User: One phenylalanine on this binder sits in the middle of the site, against a loop of its target. The target is an ABM domain-containing protein from Trichoderma: MSTSEAIHQCVFIYPKPDKLDQVRQIFKQLADAAQADEPGSLVWAVHERDISAGEPMIVVWEIYENAAARLAHRQNPVHVKLVRVLTEDGLFARPVEIMPLNHLAGSLGPGLKKV
The starting binder, a small helical protein of 94 residues: MTKTERALAAATLAQIAEIAEILQAEPVSDNEDDGDANAELARLRLETDEKLVEILGMLPDDASEATLSRAETAAYNALLNVQFRRVRIREARQ

This is the structural model for those sequences.
């Protein structure tokens, strides 16, 4: 029997180099919407690869309290609108990669929600 | 079936329907210079049809919430992939 457990994943985004600033701004808006509208999105933290390390890459570390919360995130009107922009305007160099994860160890520090 | 399971199944089916609409709307070009783009569209259609059959097989009435959650994510990822590759096909025609 499956249980309603927290869902952990990382999503990898590969912006075209000449679109990087536009993609950065869109992901900031997505993070703001998750914080404002999505109480079940327990972690939605956007990171970017150091520009000296290679092609542009954004990684979103995501923890949802359960499957319903991840679905609610995907159905947020802000998410739907901004993902449509990301895909229709050809902003990516490579397909998005959704990497499911299992929590192995560790905990969140007390200051994370302020970041 | 719980409320969450119904929502996951419905979202999966809605995403599949959207994928079908996208692929049905994308034209095959009559331009001789578009042979590579038309071949990519044909590959996209074949690969996507195979993926959709797999996803639909995850939706029997007795599927667990975990299976339905995986189905929903597979459909969402397939939708993103179709959206990405459609843009690449259009760029290749320009």
């Amino acid at each position: 029997m499956s249980t309603s457990e927290a869902i952990h994943q990382c999503v990898f985004i590969y912006p075209k180099p000449d679109k990087l600033d536009q993609v950065r701004q869109i992901f900031k808006q997505l993070a703001d919407a998750a914080q404002a509208d999505e109480p079940g999105s327990l972690v939605w933290a956007v990171h970017e690869r150091d520009i000296s390390a290679g092609e542009p890459m954004i990684v979103v570390w995501e923890i949802y309290e359960n499957a319903a919360a991840r679905l609610a995130h995907r159905q947020n009107p802000v998410h739907v609108k901004l993902v449509r922009v990301l895909t229709e305007d050809g902003l990516f160099a490579r397909p998005v990669e959704i990497m499911p994860l299992n929590h192995l160890a560790g905990s969140l520090g007390p200051g994370l929600k302020k970041v | 079936m719980t409320k969450t399971e119904r929502a996951l199944a419905a979202a999966t089916l809605a995403q599949i329907a959207e994928i079908a609409e996208i692929l049905q709307a994308e034209p095959v070009s009559d331009n001789e210079d578009d042979g590579d783009a038309n071949a990519e569209l044909a590959r996209l259609r074949l690969e996507t049809d195979e993926k959709l059959v797999e996803i639909l097989g995850m939706l029997p009435d007795d599927a667990s919430e975990a299976t339905l959650s995986r189905a929903e994510t597979a459909a969402y990822n397939a939708l993103l992939n179709v959206q990405f590759r459609r843009v690449r096909i259009r760029e290749a025609r320009q």
What does that phenylalanine, F84, touch, and what surrounds it?

Reply: F84 lies on the binder's helix 3 and rests against the target's F92, A93, R94 and P95. Further back along that helix, Y76 and N77 meet the target's I98, while S69, E72 and T73 work on two target arginines, R70 and R74. Further on, E91 forms a salt bridge with the target's K16. The binder's helix 1 adds T4 against A68 and L8 and A11 against L71. All of this, shapes and binding effects alike, comes from computer prediction, and nothing has been measured in a laboratory. The starting design is the first baseline, and each mutation is judged against the baseline of its round.

User: Begin with R86E. What is R86 doing?

Reply: R86, on helix 3, only grazes the target's E88. The mutation swaps its positive charge for a negative one. It ranks far worse in the prediction, so the baseline is unchanged. E86 has no lasting contact with the target. Elsewhere, T4 and L8 on helix 1 lose their places against A68 and L71, while E72 leaves L71 and pairs with R70. A likely reason is that an acid here is repelled by E88, where an arginine would be attracted.

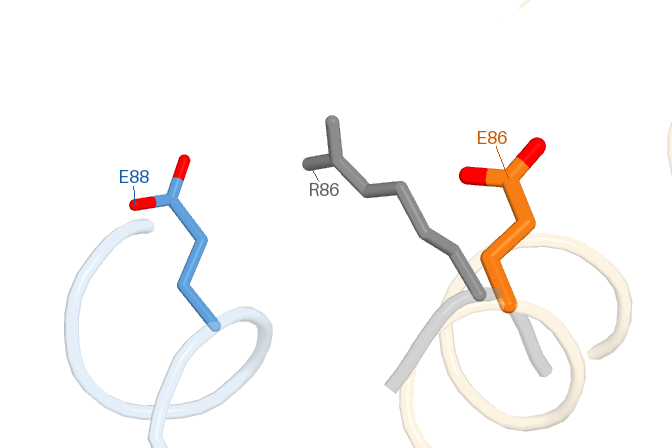
R86E in close-up, with the old side chain in gray, the new one in orange and the target's E88 in blue. Each close-up shows one of several predicted models, with close polar atoms joined by dashes; the text goes by what most predictions agree on, which may be fewer bonds.

User: Next is L80E, also on helix 3. What does the leucine hold on to?

Reply: L80 rests against the target's V96, one oily side chain on another. Putting a charged glutamate there is nonetheless predicted to be neutral, and the baseline stays. E80 makes only loose contact with V83 and V96, and the neighboring Y76 loses its touch on I98. Those losses would suggest a penalty, so the contacts don't explain the result.

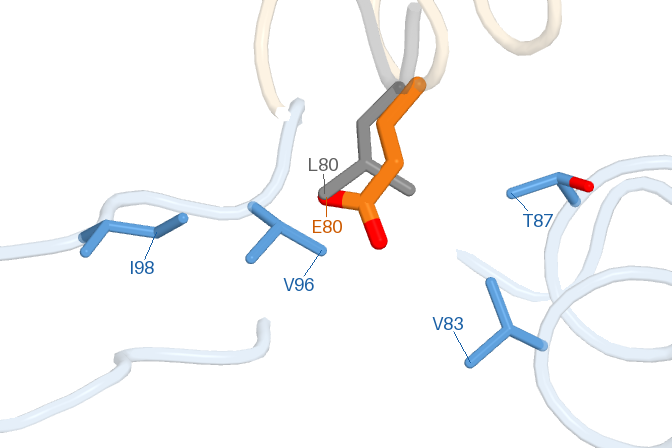
L80E in close-up, with the target's V83, T87, V96 and I98.

User: What about an oily residue on the other helix? Take L8K.

Reply: L8, on helix 1, sits against the target's L71. The mutation puts a long, positively charged chain in its place. L8K is expected to be a far weaker binder, and the baseline stays. The prediction no longer settles on a reliable placement for the complex, so there are no new contacts to read. The likely problem is a charge placed where leucine met leucine.

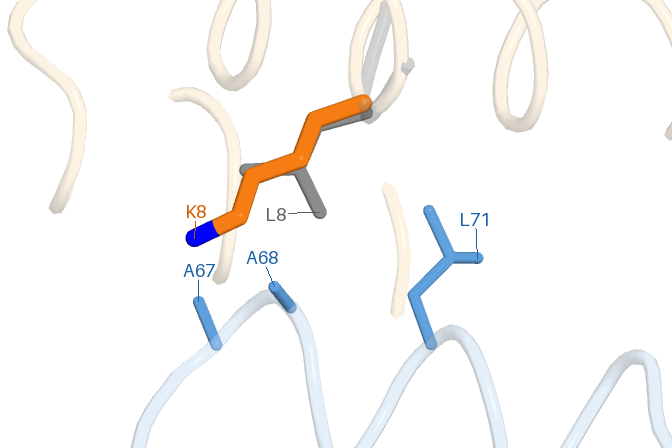
L8K laid onto the earlier design's pose, near the target's A67, A68 and L71.

User: Back to helix 3 and the arginines. What does T73 do there, and how does T73K fare?

Reply: T73 hydrogen-bonds to the target's R70 and R74 and also lies against R74. With lysine in its place, the design falls far behind in the prediction, so T73 stays. K73 ends up close to R70, positive beside positive. E72 now forms a salt bridge with R70 but no longer lies against R74, and N77 loses I98. Repulsion between K73 and the arginine is the probable cause.

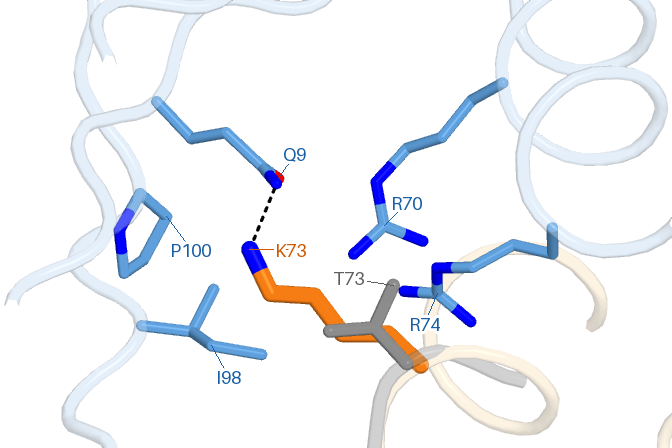
T73K in close-up, with the target's Q9, R70, R74, I98 and P100.

User: S64E adds a negative charge instead. Is S64 near those arginines?

Reply: S64 is in the loop before helix 3 and has no steady contact with the target. The mutation is predicted to be neutral, leaving the baseline as it was. E64 finds no steady partner either, though T73 stops lying against R74. A side chain that doesn't engage the target probably has little to offer, whatever its charge.

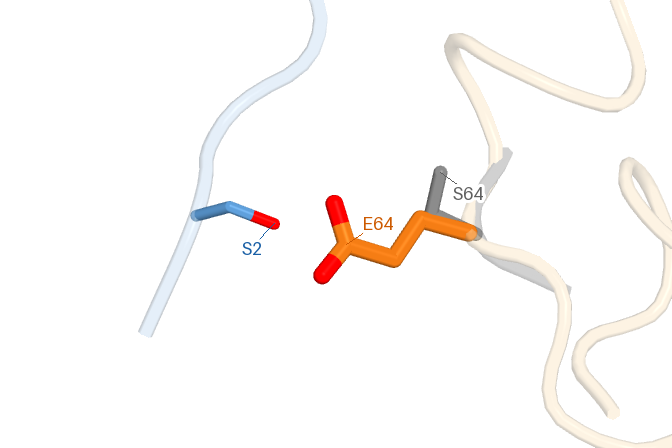
S64E in close-up, with the target's S2 nearby.

User: Now the phenylalanine from the start. F84Y adds only a hydroxyl group. Does it matter?

Reply: F84 has its ring against F92, A93, R94 and P95, so the question is whether a more polar ring still fits. The prediction puts the two level, and F84 remains in the baseline. Y84 keeps F92, R94 and P95 and gains a hydrogen bond to the backbone of A93, while Q83 picks up one to T87. Both versions keep an aromatic ring against the loop, which probably explains why they rank alike.

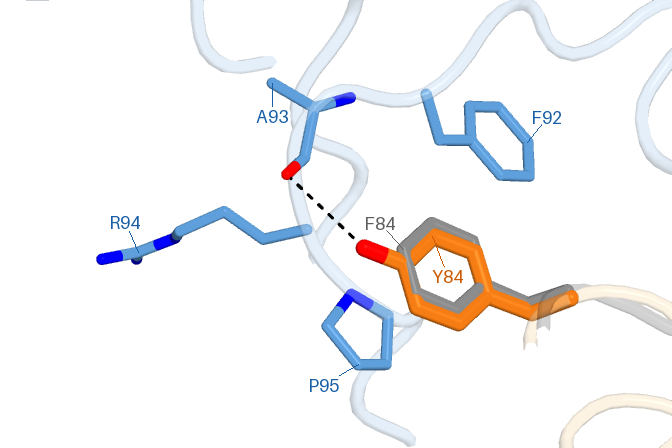
F84Y in close-up, with the target's F92, A93, R94 and P95.

User: Would another aromatic help near the start of helix 3? Consider E65F.

Reply: E65 has only a light contact with the target's A67, and phenylalanine offers a larger, oilier surface. E65F comes out behind in the prediction, by a clear margin but not a collapse, and the baseline keeps E65. F65 does settle against A67. At the same time, both E72 and T73 lose their contact with R74. The gain at A67 may simply cost too much at the arginine.

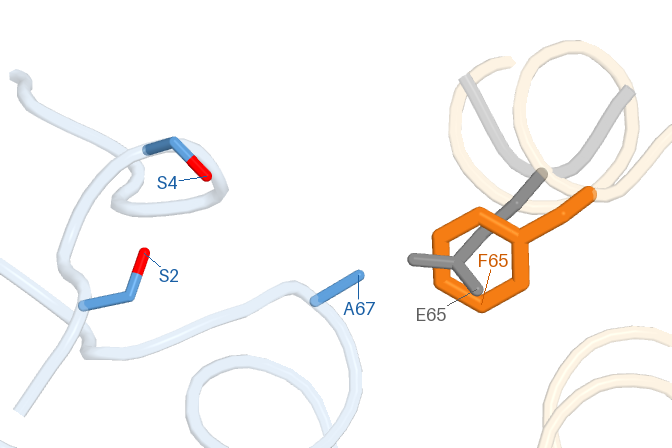
E65F in close-up, with the target's S2, S4 and A67.

User: Return to position 73, this time with T73D. What is at stake?

Reply: The same pair of arginines: T73 hydrogen-bonds to R70 and R74 and lies against R74. Aspartate is similar in size to threonine but carries a negative charge. T73D comes out ahead in the prediction and becomes the new baseline. D73 forms salt bridges with both R70 and R74 and lies against R70, although E72 gives up its packing against R74. Opposite charges attracting is the likely reason, and it agrees with the poor showing of lysine here.

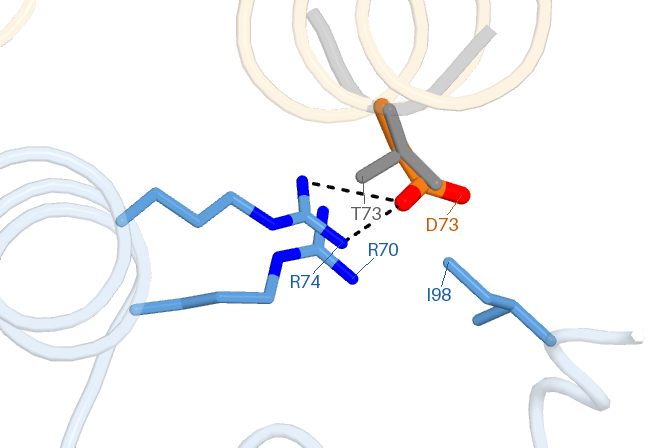
T73D in close-up, with the target's R70, R74 and I98.

User: With D73 in place, is the neighboring acid still needed? Try E72K.

Reply: E72 lies against the target's L71 and forms a salt bridge with R74. The mutation reverses its charge. It ranks far worse, so the baseline keeps E72 beside D73. K72 still reaches L71 but now sits near R74 with the same charge, and A11 on helix 1 loses its contact with L71. Repulsion from the arginine is the likely cause.

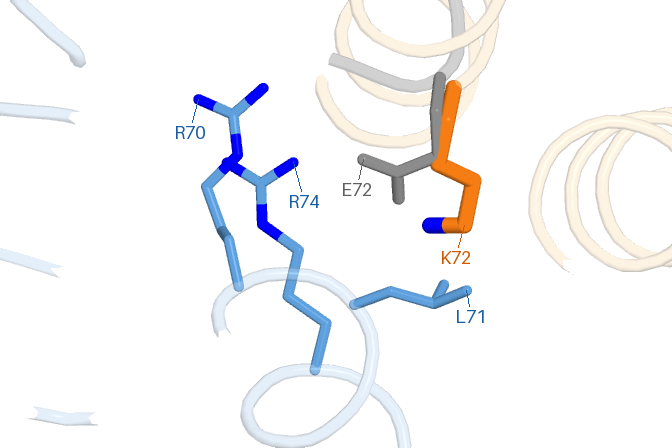
E72K in close-up, with the target's R70, L71 and R74.

User: Further along helix 3, what does Q83 contribute, and what of Q83R?

Reply: Q83 lies against the target's T87. Arginine is longer and positively charged, and the neighborhood is mixed: R84 and E88 are both close by. Q83R is predicted to be beneficial, and it joins T73D in the baseline. R83 hydrogen-bonds to T87, packs against T87 and E88, and forms a salt bridge with E88, despite sitting near the like-charged R84. On helix 1, E18 now comes close to E88, acid near acid. The new salt bridge probably outweighs these crowded charges.

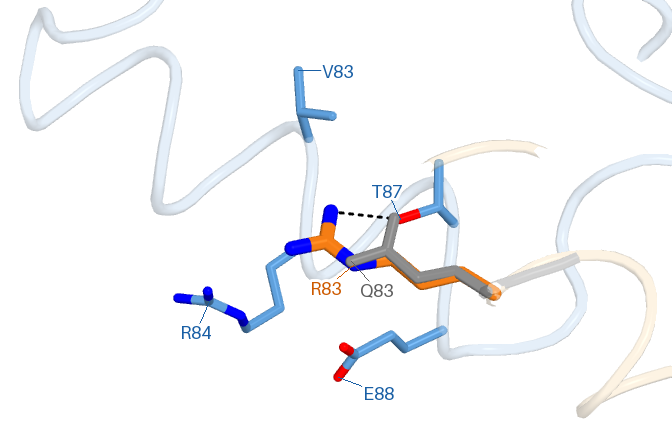
Q83R in close-up, with the target's V83, R84, T87 and E88.

User: Since E18 is near another acid, could E18W relieve that?

Reply: E18 has two sides to it: a salt bridge with the target's R84 and an uneasy closeness to E88. Tryptophan removes both. E18W is expected to be a much weaker binder, and the baseline keeps E18. W18 lies against V80, and helix 1 changes its contacts: L8 trades L71 for A68, Q15 takes up L71 and bonds to Q75, and T4 loses A68. E65 also loses A67. The bulky ring probably doesn't fit without disturbing the helix.

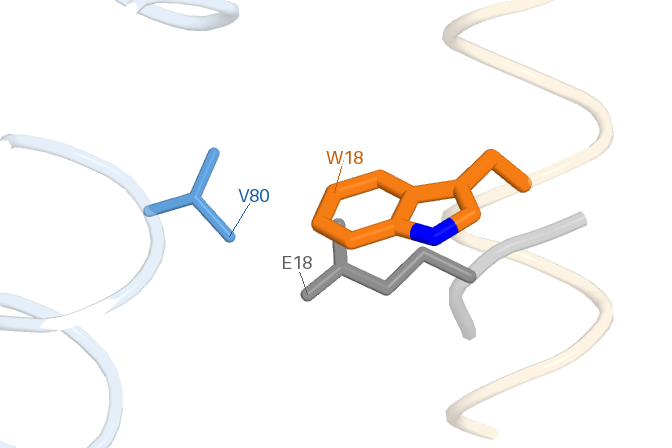
E18W, with the old binder laid onto the new pose, near the target's V80.

User: R83 has changed the charges on helix 3. Does E72K look any different now?

Reply: The job of E72 is the same as before, packing on L71 and a salt bridge with R74. So is the verdict: E72K again falls far behind, and E72 stays. K72 keeps L71 and again faces R74 with a matching charge. S69 loses its backbone hydrogen bond to R70, and E65 loses A67. Repulsion at R74 remains the simplest explanation, since R83 does nothing to remove it.

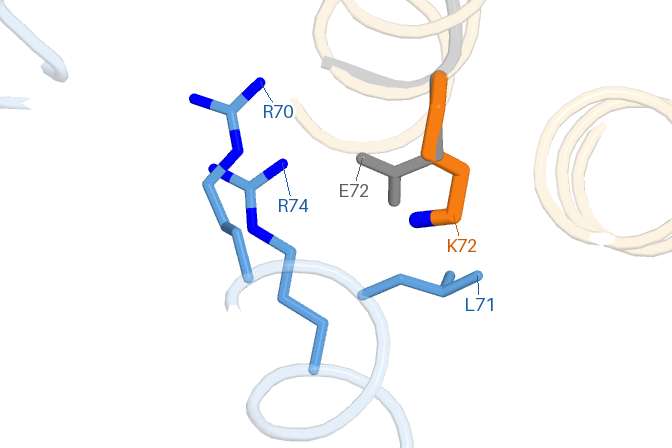
E72K on the newer baseline, with the target's R70, L71 and R74.

User: Would a polar aromatic suit position 18 better? Take E18Y.

Reply: The residue being replaced still pairs with R84 and still sits near E88. Tyrosine could keep a polar link to R84 without the negative charge. Even so, E18Y is predicted to be strongly deleterious, and the baseline holds. Y18 does hydrogen-bond to R84, but L8 again moves from L71 to A68, Q15 takes up L71, and T4 and E65 lose their contacts. As with tryptophan, the size of the ring is a likely culprit, though the lost charge may matter too.

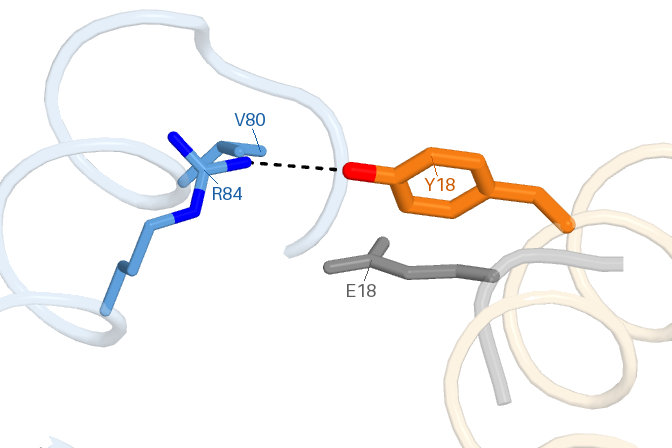
E18Y, with the old binder laid onto the new pose, near the target's V80 and R84.

User: E72Q removes the charge at 72 without reversing it. What happens?

Reply: Glutamine has nearly the same shape as E72, so this tests the salt bridge with R74 while leaving the packing on L71 possible. The two rank about the same, and E72 stays in the baseline. Q72 still lies against L71 and replaces the salt bridge with a hydrogen bond to R74. It seems that position 72 can do without a negative charge, and that the trouble with lysine is its positive one.

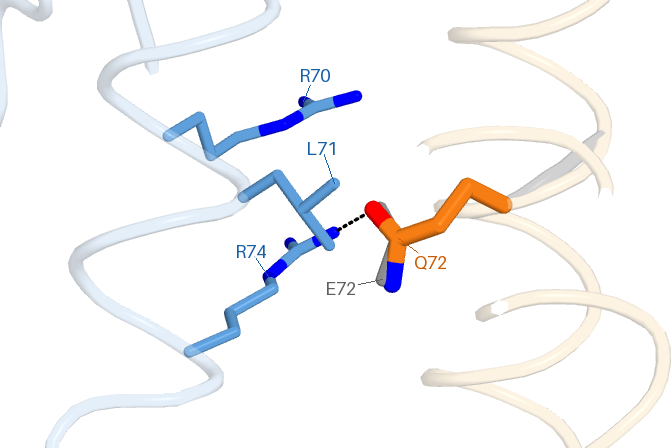
E72Q in close-up, with the target's R70, L71 and R74.

User: On helix 1, A7 is next to L8. Does A7L add useful oily surface?

Reply: A7 has only a glancing contact with L71. The larger leucine is predicted to be neutral, and the baseline doesn't move. L7 touches L71 just as lightly as the alanine did, so the extra bulk probably gains nothing because it isn't buried against the target.

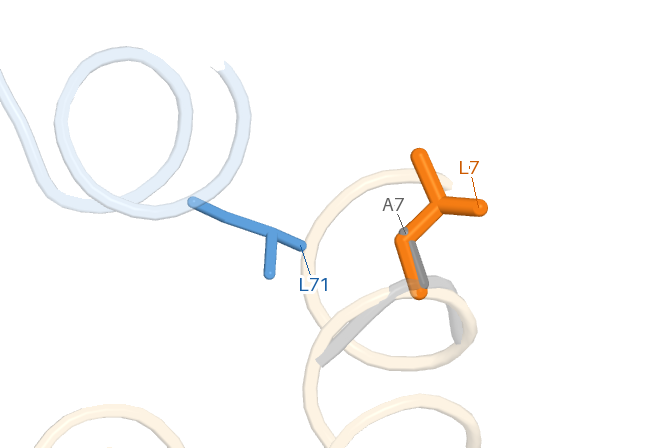
A7L in close-up, with the target's L71.

User: How much does R83 depend on its charge? R83L would test that.

Reply: R83 has a salt bridge with E88, a hydrogen bond to T87 and packing on both, with R84 close by. Leucine can only pack. R83L ranks worse, a plain drop, and R83 stays. L83 lies against R84 and T87, and E18 is no longer crowded against E88. Losing the polar links to T87 and E88 is the likely cost.

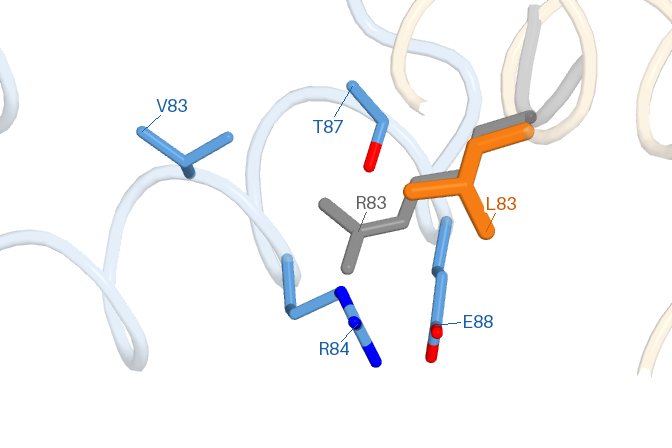
R83L in close-up, with the target's V83, R84, T87 and E88.

User: And R88Q, nearer the end of helix 3?

Reply: R88 just brushes the target's A93. Replacing it with glutamine makes no real difference in the prediction, so the baseline stands. Q88 has no steady contact with the target. With so little held there to begin with, there is probably little to lose.

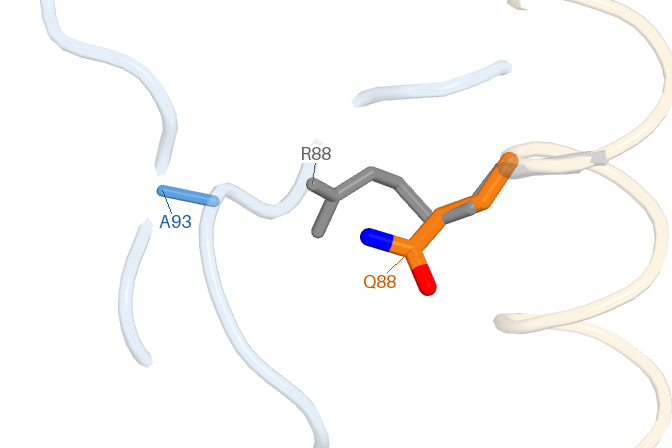
R88Q in close-up, with the target's A93.

User: Which design ends up best?

Reply: The starting design with T73D/Q83R, which is predicted to be a stronger binder than the start. Its sequence: MTKTERALAAATLAQIAEIAEILQAEPVSDNEDDGDANAELARLRLETDEKLVEILGMLPDDASEATLSRAEDAAYNALLNVRFRRVRIREARQ
In its modelled complex, D73 pairs with R70 and R74, R83 and R86 both pair with E88, and F84 keeps its place against the loop.

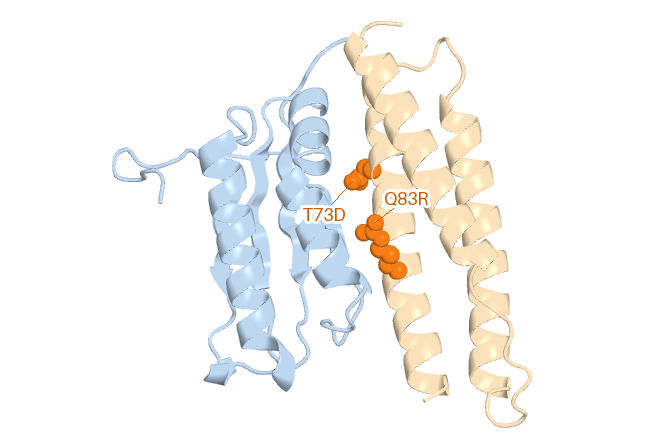
The whole final complex, target in pale blue and binder in pale orange, with the changed side chains D73 and R83 as orange spheres.

User: So what does this target want from a binder?

Reply: The predictions favor matching its charges. Near R70 and R74, they favor an acid at 73; at 72, glutamate or glutamine will do, but lysine is strongly disfavored at both positions. Near E88, they favor arginine at 83 over glutamine or leucine, and arginine over glutamate at 86.

On helix 1, leucine at 8 looks far better than lysine against L71. Glutamate at 18 is best kept: both large aromatics tried there rank far worse, though size and lost charge can't be told apart. At 84, an aromatic ring suits the F92 to P95 loop, and phenylalanine and tyrosine rank alike; nothing without a ring was tried. A bulky phenylalanine at 65 is best avoided.

Positions 7, 64, 80 and 88 tolerate the single change tried at each, so they look like poor places to seek gains, though one substitution is thin evidence. The broader lesson is that a new contact is not enough: F65, W18 and Y18 all gain one while contacts elsewhere are lost, and all rank lower.